# Binding an ArsR family regulator with an antibody Fv

A phenylalanine set in a strand is the most distinctive residue of this site on an ArsR family transcriptional regulator from Cyanobacterium. It shares the site with helices and loops bearing many polar side chains.

Target: MVELKIFPSHYKGEQTRQNIIKFLSENNGKNPEQIALAINKSVVQTKRQLSKLLSVGAIVKRDNLYFITPKAHNVNITDYWH

Starting Fv: VH: QVQLTESGPGLVAPSQSLSITCTVSGFSLTSYEVHWVRQPPGKGLEWLVVIEIDGNTYYNSALKSRLSISKDNSKSQVFLKMNSLQTDDTAMYYCARGIKMAYWGQGTTLTVSS VL: DIELTQSPATLSVTPGDSVSLSCRASQSSLLPLHWYQQKSHESPRLLIKYISTLESGIPSRFSGSGSGTDFTLSINSVETEDFGMYFCQQNDFFIYTFGGGTKLEIK

Predicted structure:
């Protein structure tokens, strides 16, 4: 069961989080600067969205490198924060 | 259309070195990592090495002392070298694209025999 | 490094049977596990990604499940084209490991 499409389109950060997930699904262990470049966003905005993805377990961090987890493909991660 | 094609020497004597090439098309080596994986006859798959888009490399720890990988992005080629070949290095050698290894070449056979 | 142990080594079945193939990791990883199919004289084919997501073009009779150290590939009503080898694969960050494989063969 695939749930990766779960972010409502009216949340401003949702597309950025989806783009991060898409990039990390194809690119193992990248730092925020590499991710920001790949998704065409600022490093500051990218770090903000990475923090949200970390908090729900969609990604993990090791030595400032970020990795996708299987949870990234499940659940409406952002809808339950409000 | 994504393609990967391995080419190598076929037959090599023990103690010599293997050099095999993965030629890719339909994607850029600046956008996807490439792996080498081997399979001895009748046996399972053994991951050897990856070269990432930025040139970083990571090796199977048991084989690291004998392996090296490099690439030429402009020629769309990835190169595997393995030194000090022995008969148990006889295998099919594959290259594969991406962290999910979703695209594989046809493989090239290496036989190590006197 | 993670070791992946697949069982059984060989599974003999009649078309129409339903089967489960096991993959056990030597330690838990937070990173994805994938399944590959390899038919005789062919390259491996990605079958299931991220534990349970079917790759595009893979029939719905295939499914994947598991967590922690225990993972399962299930085939509901095996068809003749399903015979071959099945491998699980997981990485410990930058080191990639394949299981030893399960051979699915006709009884």
């Amino acid at each position: 069961m695939v749930e990766l499409k779960i972010f409502p389109s009216h949340y401003k950060g949702e597309q950025t989080r989806q783009n991060i997930i898409k990039f990390l699904s194809e690119n193992n262990g990248k730092n925020p600067e590499q991710i920001a470049l790949a998704i065409n966003k600022s490093v500051v905005q990218t770090k903000r969205q990475l923090s949200k993805l970390l908090s729900v377990g969609a990604i993990v961090k090791r030595d400032n490198l970020y990795f996708i987890t299987p949870k990234a493909h499940n659940v409406n991660i952002t809808d339950y924060w409000h | 259309q994504v393609q990967l094609t391995e080419s190598g020497p076929g037959l090599v004597a023990p103690s010599q070195s293997l050099s095999i090439t993965c030629t890719v098309s339909g994607f850029s080596l600046t956008s996807y990592e490439v792996h080498w994986v081997r399979q001895p006859p009748g046996k399972g798959l053994e991951w050897l090495v990856v070269i990432e888009i930025d040139g970083n490399t990571y090796y199977n720890s048991a084989l690291k002392s004998r392996l090296s990988i490099s690439k030429d992005n402009s020629k769309s080629q990835v190169f595997l070298k393995m030194n000090s070949l022995q008969t148990d290095d006889t295998a099919m050698y594959y290259c594969a694209r991406g962290i999910k290894m979703a695209y594989w070449g046809q493989g090239t056979t290496l036989t190590v025999s006197s | 490094d993670i070791e992946l142990t697949q069982s059984p080594a060989t599974l003999s079945v009649t078309p129409g049977d339903s089967v489960s193939l096991s993959c056990r990791a030597s330690q838990s990883s937070l990173l994805p596990l994938h399944w590959y199919q390899q038919k005789s004289h062919e390259s491996p084919r990605l079958l299931i990604k991220y534990i349970s997501t079917l790759e595009s073009g893979i029939p719905s009779r295939f499914s994947g499940s598991g967590s922690g150290t225990d993972f399962t590939l299930s085939i509901n009503s095996v068809e003749t084209e399903d015979f071959g080898m099945y491998f699980c694969q997981q990485n410990d960050f930058f080191i990639y490991t394949f299981g030893g494989g399960t051979k699915l063969e006709i009884k």

All structures and binding effects here are computed, not measured in a laboratory. HC and LC mark the binder's heavy and light chains, each numbered sequentially rather than by an antibody scheme.

## Trial 1: HC D to S at position 54

Q: How does this swap compare with the starting design?

A: It probably underperforms. The swap removes a negative charge from CDR-H2, but neither design can be placed reliably on the target, so contacts cannot explain the loss. The start remains the running best.

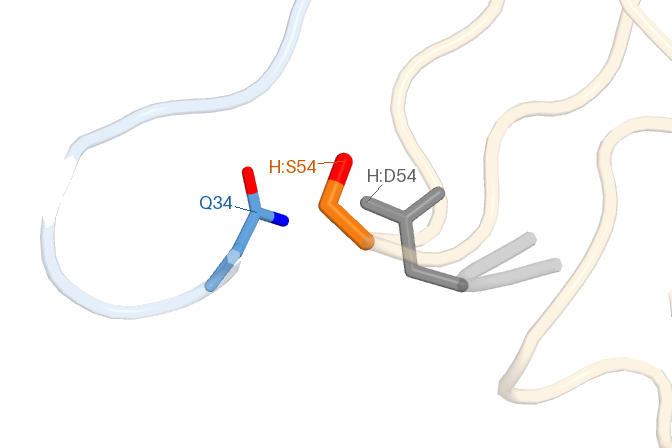
HC D to S at position 54 is shown with target Q34, the old side chain in gray, the new in orange and the target in blue. Throughout, dashed lines are the polar contacts of just the one model drawn; a bond that most other predictions lack is treated as absent in the text.

## Trial 2: LC Y to G at position 50, S to V at position 52

Q: Are these swaps likely to reinforce the interaction?

A: No, they are predicted to undermine it. CDR-L2 trades a ring for flexible glycine and a hydroxyl for a nonpolar branch. With no dependable binding geometry, the cause stays open.

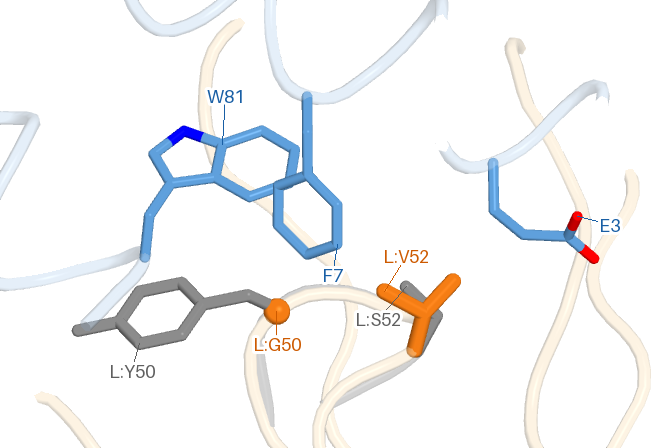
Both LC swaps appear with target E3, F7 and W81, the old binder laid onto the new pose.

## Trial 3: HC S to P at position 31, LC F to I at position 93

Q: Should I worry about binding with these swaps?

A: Yes, it is predicted to worsen. Proline constrains the CDR-H1 backbone, and CDR-L3 loses an aromatic ring. Either could matter, but the binder's placement is still uncertain.

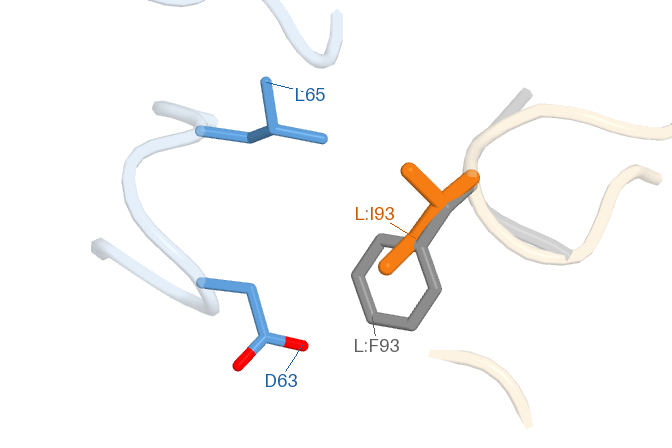
LC F to I at position 93 appears with target D63 and L65, the old binder laid onto the new pose.

## Trial 4: LC Y to Q at position 50, N to S at position 91

Q: Does this variant gain or lose affinity?

A: It loses predicted affinity. An amide replaces the CDR-L2 ring and a polar CDR-L3 side chain shrinks, with no trustworthy contacts to show which matters.

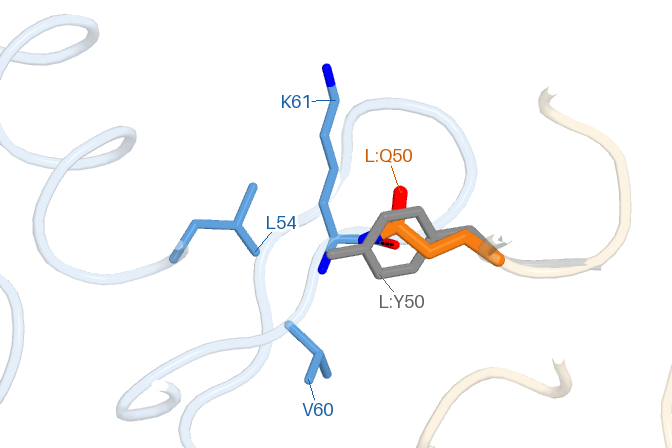
LC Y to Q at position 50 appears with target L54, V60 and K61, the old binder laid onto the new pose.

## Trial 5: LC L to I at position 31, Y to E at position 50

Q: How does this pair fare against the running best?

A: It probably does worse. The CDR-L1 side chain branches closer to the backbone, and CDR-L2 exchanges a ring for a charge. The complex is too uncertain to explain the result, and the starting design stays.

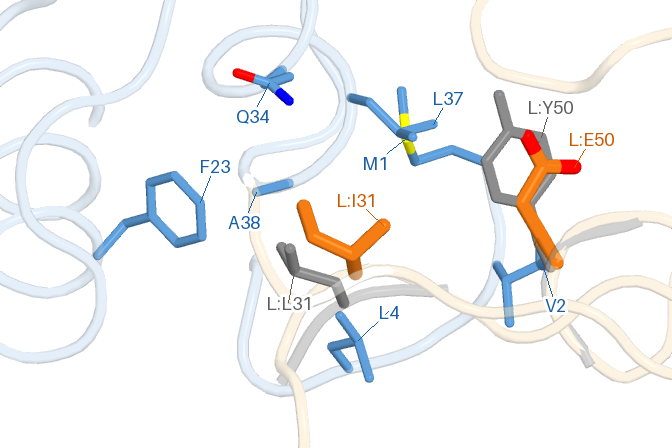
Both LC swaps appear with target M1, V2, L4, F23, Q34, L37 and A38, the old binder laid onto the new pose.

## Trial 6: LC L to M at position 31, F to N at position 94

Q: Is the interaction likely to be reinforced by this pair?

A: Yes, it is predicted to strengthen. The previously unsettled binder now takes a well-defined position, with LC M31 in CDR-L1 and LC N94 in CDR-L3 both against target F67. Flexible methionine may mold to that ring, while the smaller asparagine may relieve crowding. Neither swap can be credited alone, and both enter the running best.

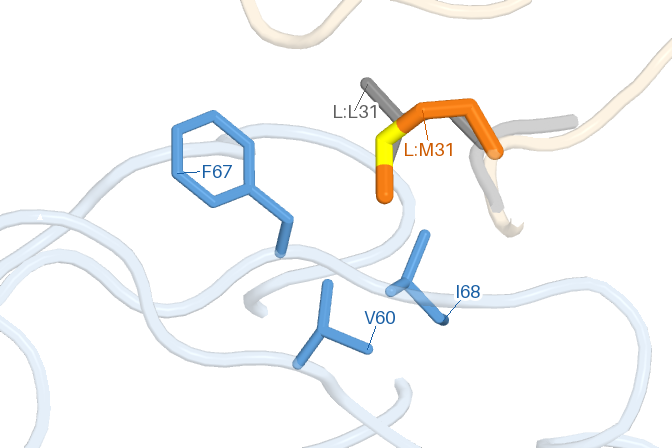
LC L to M at position 31 appears with target V60, F67 and I68.

## Trial 7: HC Y to S at position 32, LC P to R at position 32

Q: Are these swaps any cause for concern?

A: Yes, binding is expected to weaken. HC Y32 in CDR-H1 rests against target E26, and LC P32 in CDR-L1 against target P70, whereas the variant has no reliable placement. Serine may be too short to replace the ring, or arginine too large for proline's space.

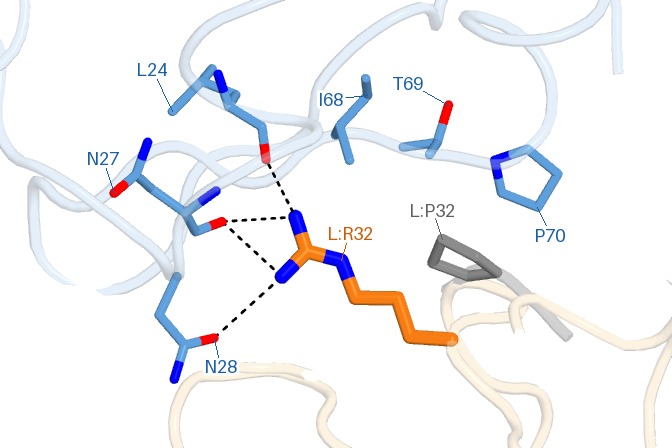
LC P to R at position 32 appears with target L24, N27, N28, I68, T69 and P70.

## Trial 8: LC L to Y at position 30, I to L at position 51

Q: Does affinity rise or fall with this pair?

A: Predicted affinity falls sharply. Beforehand, LC L30 in CDR-L1 touches target V60, and LC I51 in CDR-L2 touches target P70. Afterward, the binding geometry is uncertain. These small nonpolar partners may tolerate tyrosine's bulk or leucine's shifted branch poorly.

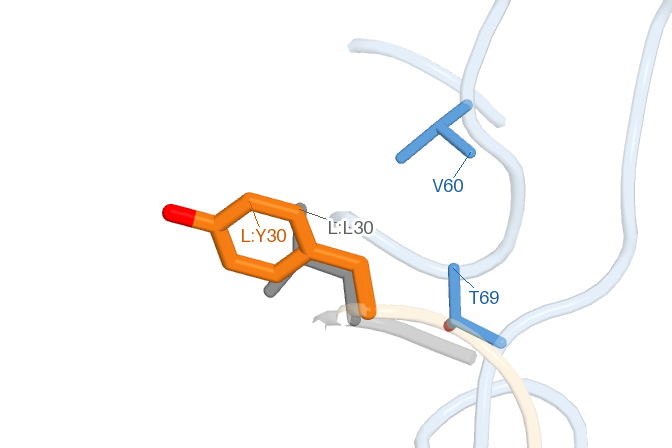
LC L to Y at position 30 appears with target V60 and T69.

## Trial 9: HC Y to E at position 32, E to A at position 52

Q: How does this variant compare with the running best?

A: It probably underperforms by a wide margin. HC Y32 lies against target E26, so glutamate there could bring like charges together. Alanine also removes the salt bridge from HC E52 in CDR-H2 to target K30. Either change might explain why the variant no longer docks convincingly.

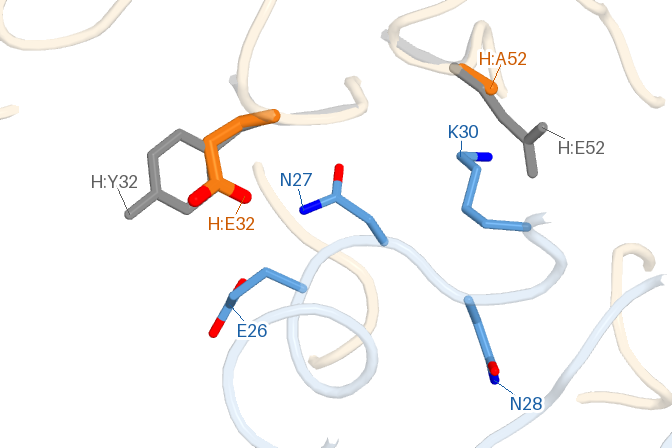
Both HC swaps appear with target E26, N27, N28 and K30, the variant laid onto the earlier pose.

## Trial 10: LC L to N at position 30, L to F at position 33

Q: Are these swaps likely to strengthen the interaction?

A: Yes, the modelled interaction is reinforced. LC position 30 changes partners from target V60 to T69, whose hydroxyl plausibly suits a polar amide. LC position 33 makes no lasting target contact before or after, so any effect is presumably indirect, perhaps through the shape of CDR-L1. The pair improves despite LC P32 losing touch with target P70, and both swaps carry forward.

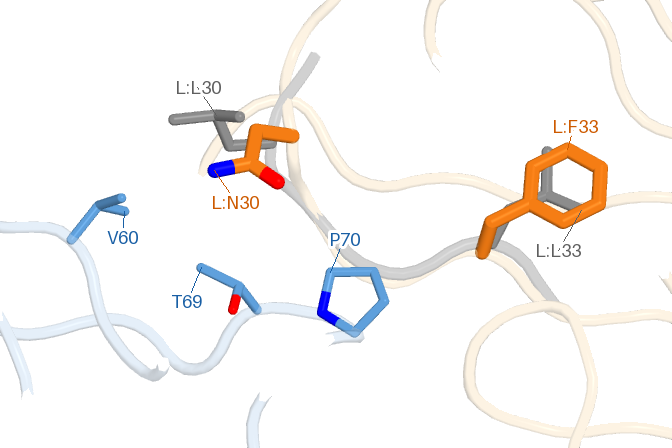
Both LC swaps appear with target V60, T69 and P70.

## Trial 11: HC Y to W at position 32, I to V at position 53

Q: Should I be concerned about this pair?

A: Yes, binding is predicted to suffer. Tryptophan keeps tyrosine's contact with target E26, but valine in CDR-H2 loses isoleucine's contact with target F23. Being one carbon shorter may put that ring out of reach, although tryptophan could also contribute to the loss.

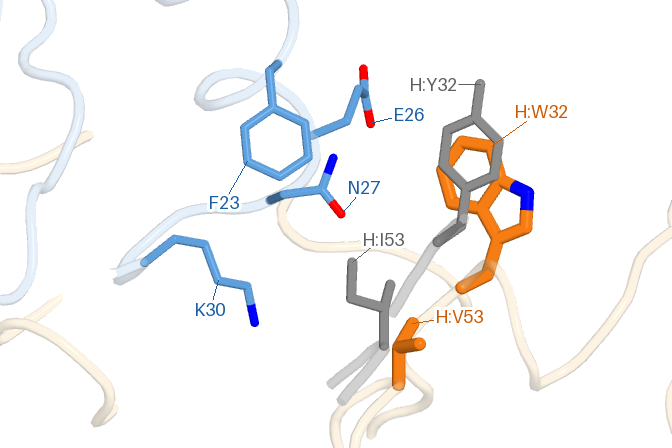
Both HC swaps appear with target F23, E26, N27 and K30.

## Trial 12: LC N to T at position 30, F to V at position 93

Q: Is affinity gained or lost here?

A: A large loss is predicted. LC N30 touches target T69, while LC F93 lies against target R62 and F67 and hydrogen-bonds through its backbone to target N28. The variant lacks a dependable placement. Valine probably cannot cover what the flat ring does, and threonine's branching may also disturb CDR-L1.

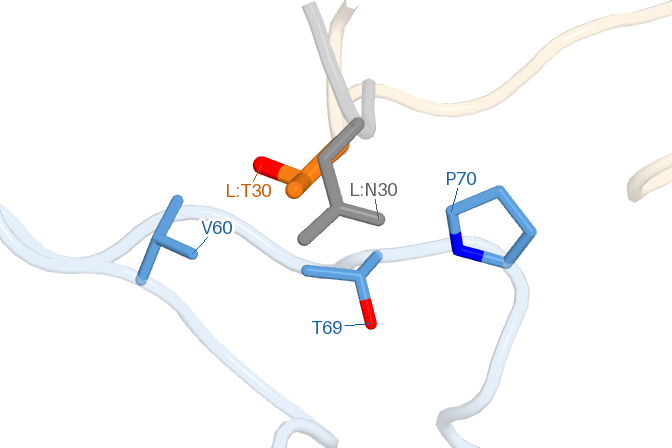
LC N to T at position 30 appears with target V60, T69 and P70, the variant laid onto the earlier pose.

## Trial 13: HC I to G at position 53, LC N to L at position 30

Q: How do these swaps measure up to the running best?

A: They probably do far worse. Glycine removes the side chain that meets target F23, and leucine returns in place of the amide beside target T69. The binder's position becomes uncertain, perhaps through lost packing or a looser CDR-H2, though the two swaps cannot be separated.

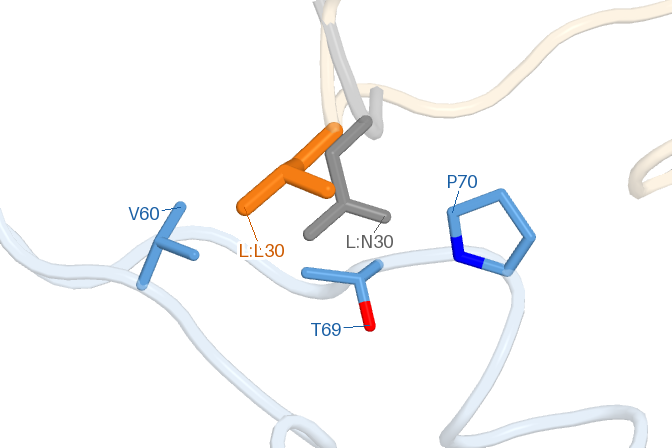
LC N to L at position 30 appears with target V60, T69 and P70.

## Trial 14: HC Y to R at position 58

Q: Is this swap likely to reinforce the interaction?

A: No, predicted binding stays about the same. HC Y58 in CDR-H2 only grazes target L65, and arginine finds no consistent partner, suggesting a peripheral position. Elsewhere, HC I53 reaches target N27, LC F93 reaches target V60, and LC N94 hydrogen-bonds to the backbone of target N28. These additions bring no net benefit, and the swap is not kept.

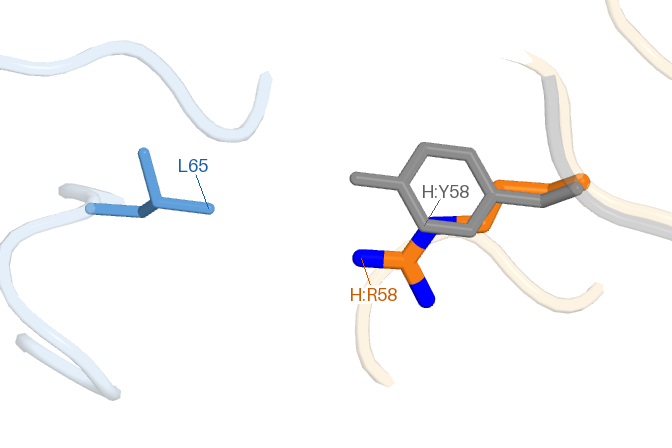
HC Y to R at position 58 appears with target L65.

## Trial 15: HC I to Y at position 99, LC F to M at position 93

Q: Need I worry about these swaps?

A: Yes, binding is predicted to worsen greatly. HC I99 in CDR-H3 sits against target E26 and N28, and LC F93 against target R62 and F67, but the variant cannot be positioned reliably. Tyrosine may crowd the first patch, or methionine may be a poor substitute for a ring on the second.

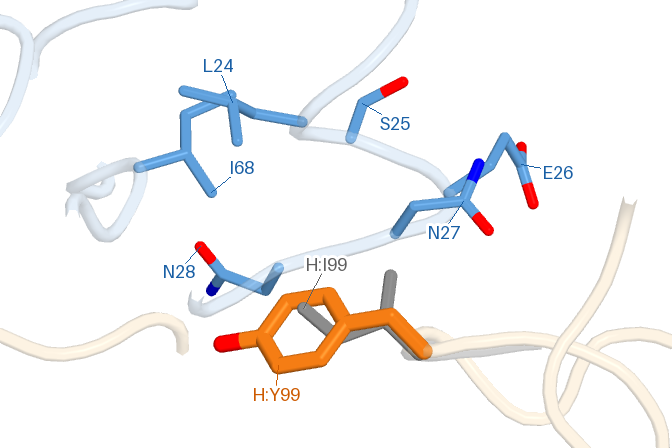
HC I to Y at position 99 appears with target L24, S25, E26, N27, N28 and I68.

## Trial 16: HC S to D at position 31, I to E at position 53

Q: Does this pair raise or lower affinity?

A: It lowers computed affinity substantially. HC S31 just brushes target N27 and HC I53 meets target F23, while the variant has no settled geometry. A carboxylate is probably a poor partner for that nonpolar ring, and two added negative charges may be unwelcome near target E26.

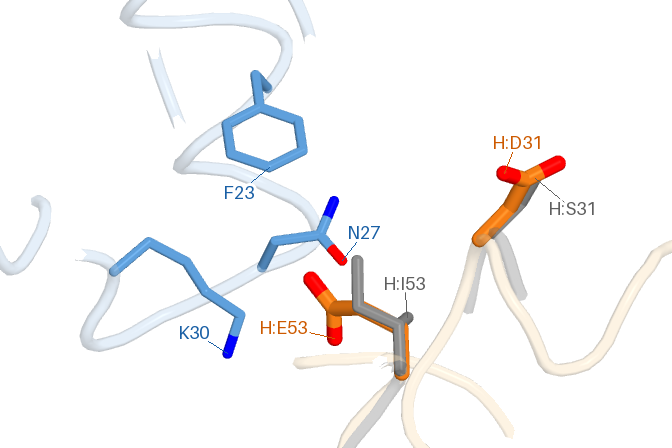
Both HC swaps appear with target F23, N27 and K30, the variant laid onto the earlier pose.

## Trial 17: HC I to N at position 99

Q: How does this swap fare against the running best?

A: It probably outperforms it by a wide margin. Isoleucine simply rests against target E26 and N28. HC N99 stays against target E26 and adds two hydrogen bonds to it from its own backbone, one of them to the target's backbone. Elsewhere, the HC S31 backbone bonds to target N27, HC I53 also touches that residue, and LC Y50 bonds to the backbone of target S25.

This lone swap earns the credit and carries forward. Since its new bonds use the backbone, the likely explanation is that a compact polar side chain lets CDR-H3 and neighboring loops settle closer to this polar surface.

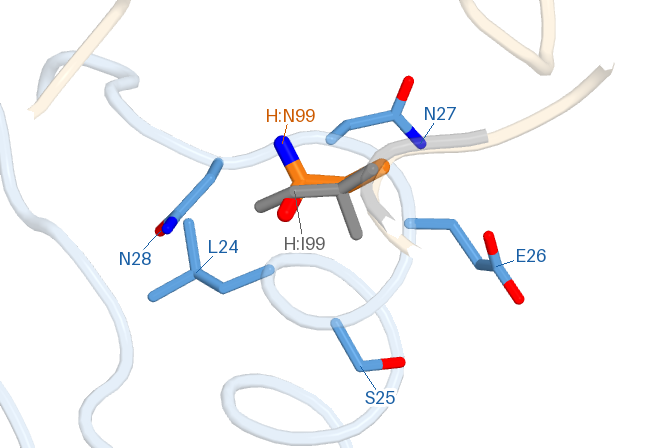
HC I to N at position 99 appears with target L24, S25, E26, N27 and N28.

## Trial 18: HC E to Y at position 33, LC Y to W at position 50

Q: Is this pair likely to strengthen the interaction?

A: No, it is predicted to undermine it severely. HC E33 in CDR-H1 only skims target E26, N27 and N28, whereas tyrosine presses against target N27, N28 and K30, hydrogen-bonding to the last two. LC W50 keeps target P70 and H73, adds packing with target S25 and I68, and trades the bond to target S25 for one to H73.

LC F93 gains target V60 and LC N94 bonds to target N28, but LC P32 loses target I68 and LC N94 loses target F67. The larger rings may shift the light chain on the strand, though the contacts do not clearly explain so large a drop. Neither swap is kept.

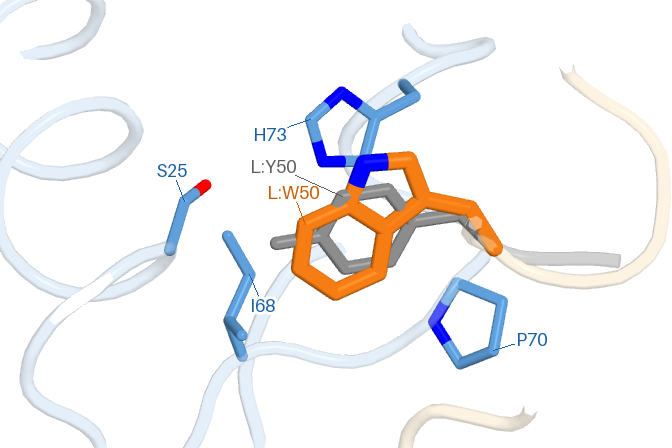
LC Y to W at position 50 appears with target S25, I68, P70 and H73.

## The resulting design

The overall best is the design from trial 17, predicted to bind far better than the start. It carries LC N30, M31, F33 and N94, together with HC N99.

Final Fv: VH: QVQLTESGPGLVAPSQSLSITCTVSGFSLTSYEVHWVRQPPGKGLEWLVVIEIDGNTYYNSALKSRLSISKDNSKSQVFLKMNSLQTDDTAMYYCARGNKMAYWGQGTTLTVSS VL: DIELTQSPATLSVTPGDSVSLSCRASQSSNMPFHWYQQKSHESPRLLIKYISTLESGIPSRFSGSGSGTDFTLSINSVETEDFGMYFCQQNDFNIYTFGGGTKLEIK

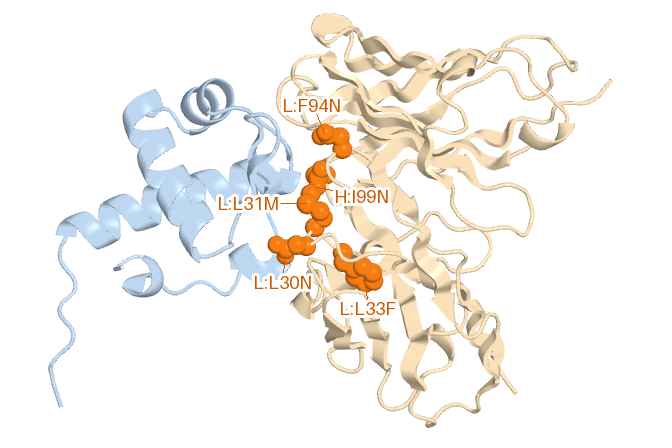
The whole final complex shows the target in pale blue and the binder in pale orange, with side chains that differ from the start as orange spheres.

## What this target wants

Around target E26, the predictions favor a close polar fit: compact HC N99 with its backbone hydrogen bonds, a salt bridge from HC K100, and the ring of HC Y32. Nearby, acidic HC E52 pairs with target K30, HC D54 bonds to target Q34, and the HC S31 backbone bonds to target N27. HC position 53 appears to need a nonpolar side chain long enough to reach target F23.

Around target F67, they favor flexible LC M31, aromatic LC F93 and small, polar LC N94. LC N30 meets target T69, LC P32 meets target I68, and LC Y50 and I51 cover target P70.

The predictions argue against shortening or charging HC I53, adding acids near target E26, and replacing the rings of HC Y32, LC Y50 or LC F93, although all these warnings come from paired swaps. Adding bulk merely to gain contacts is not favored either, since a variant that touches more of the target can still be predicted to bind much worse.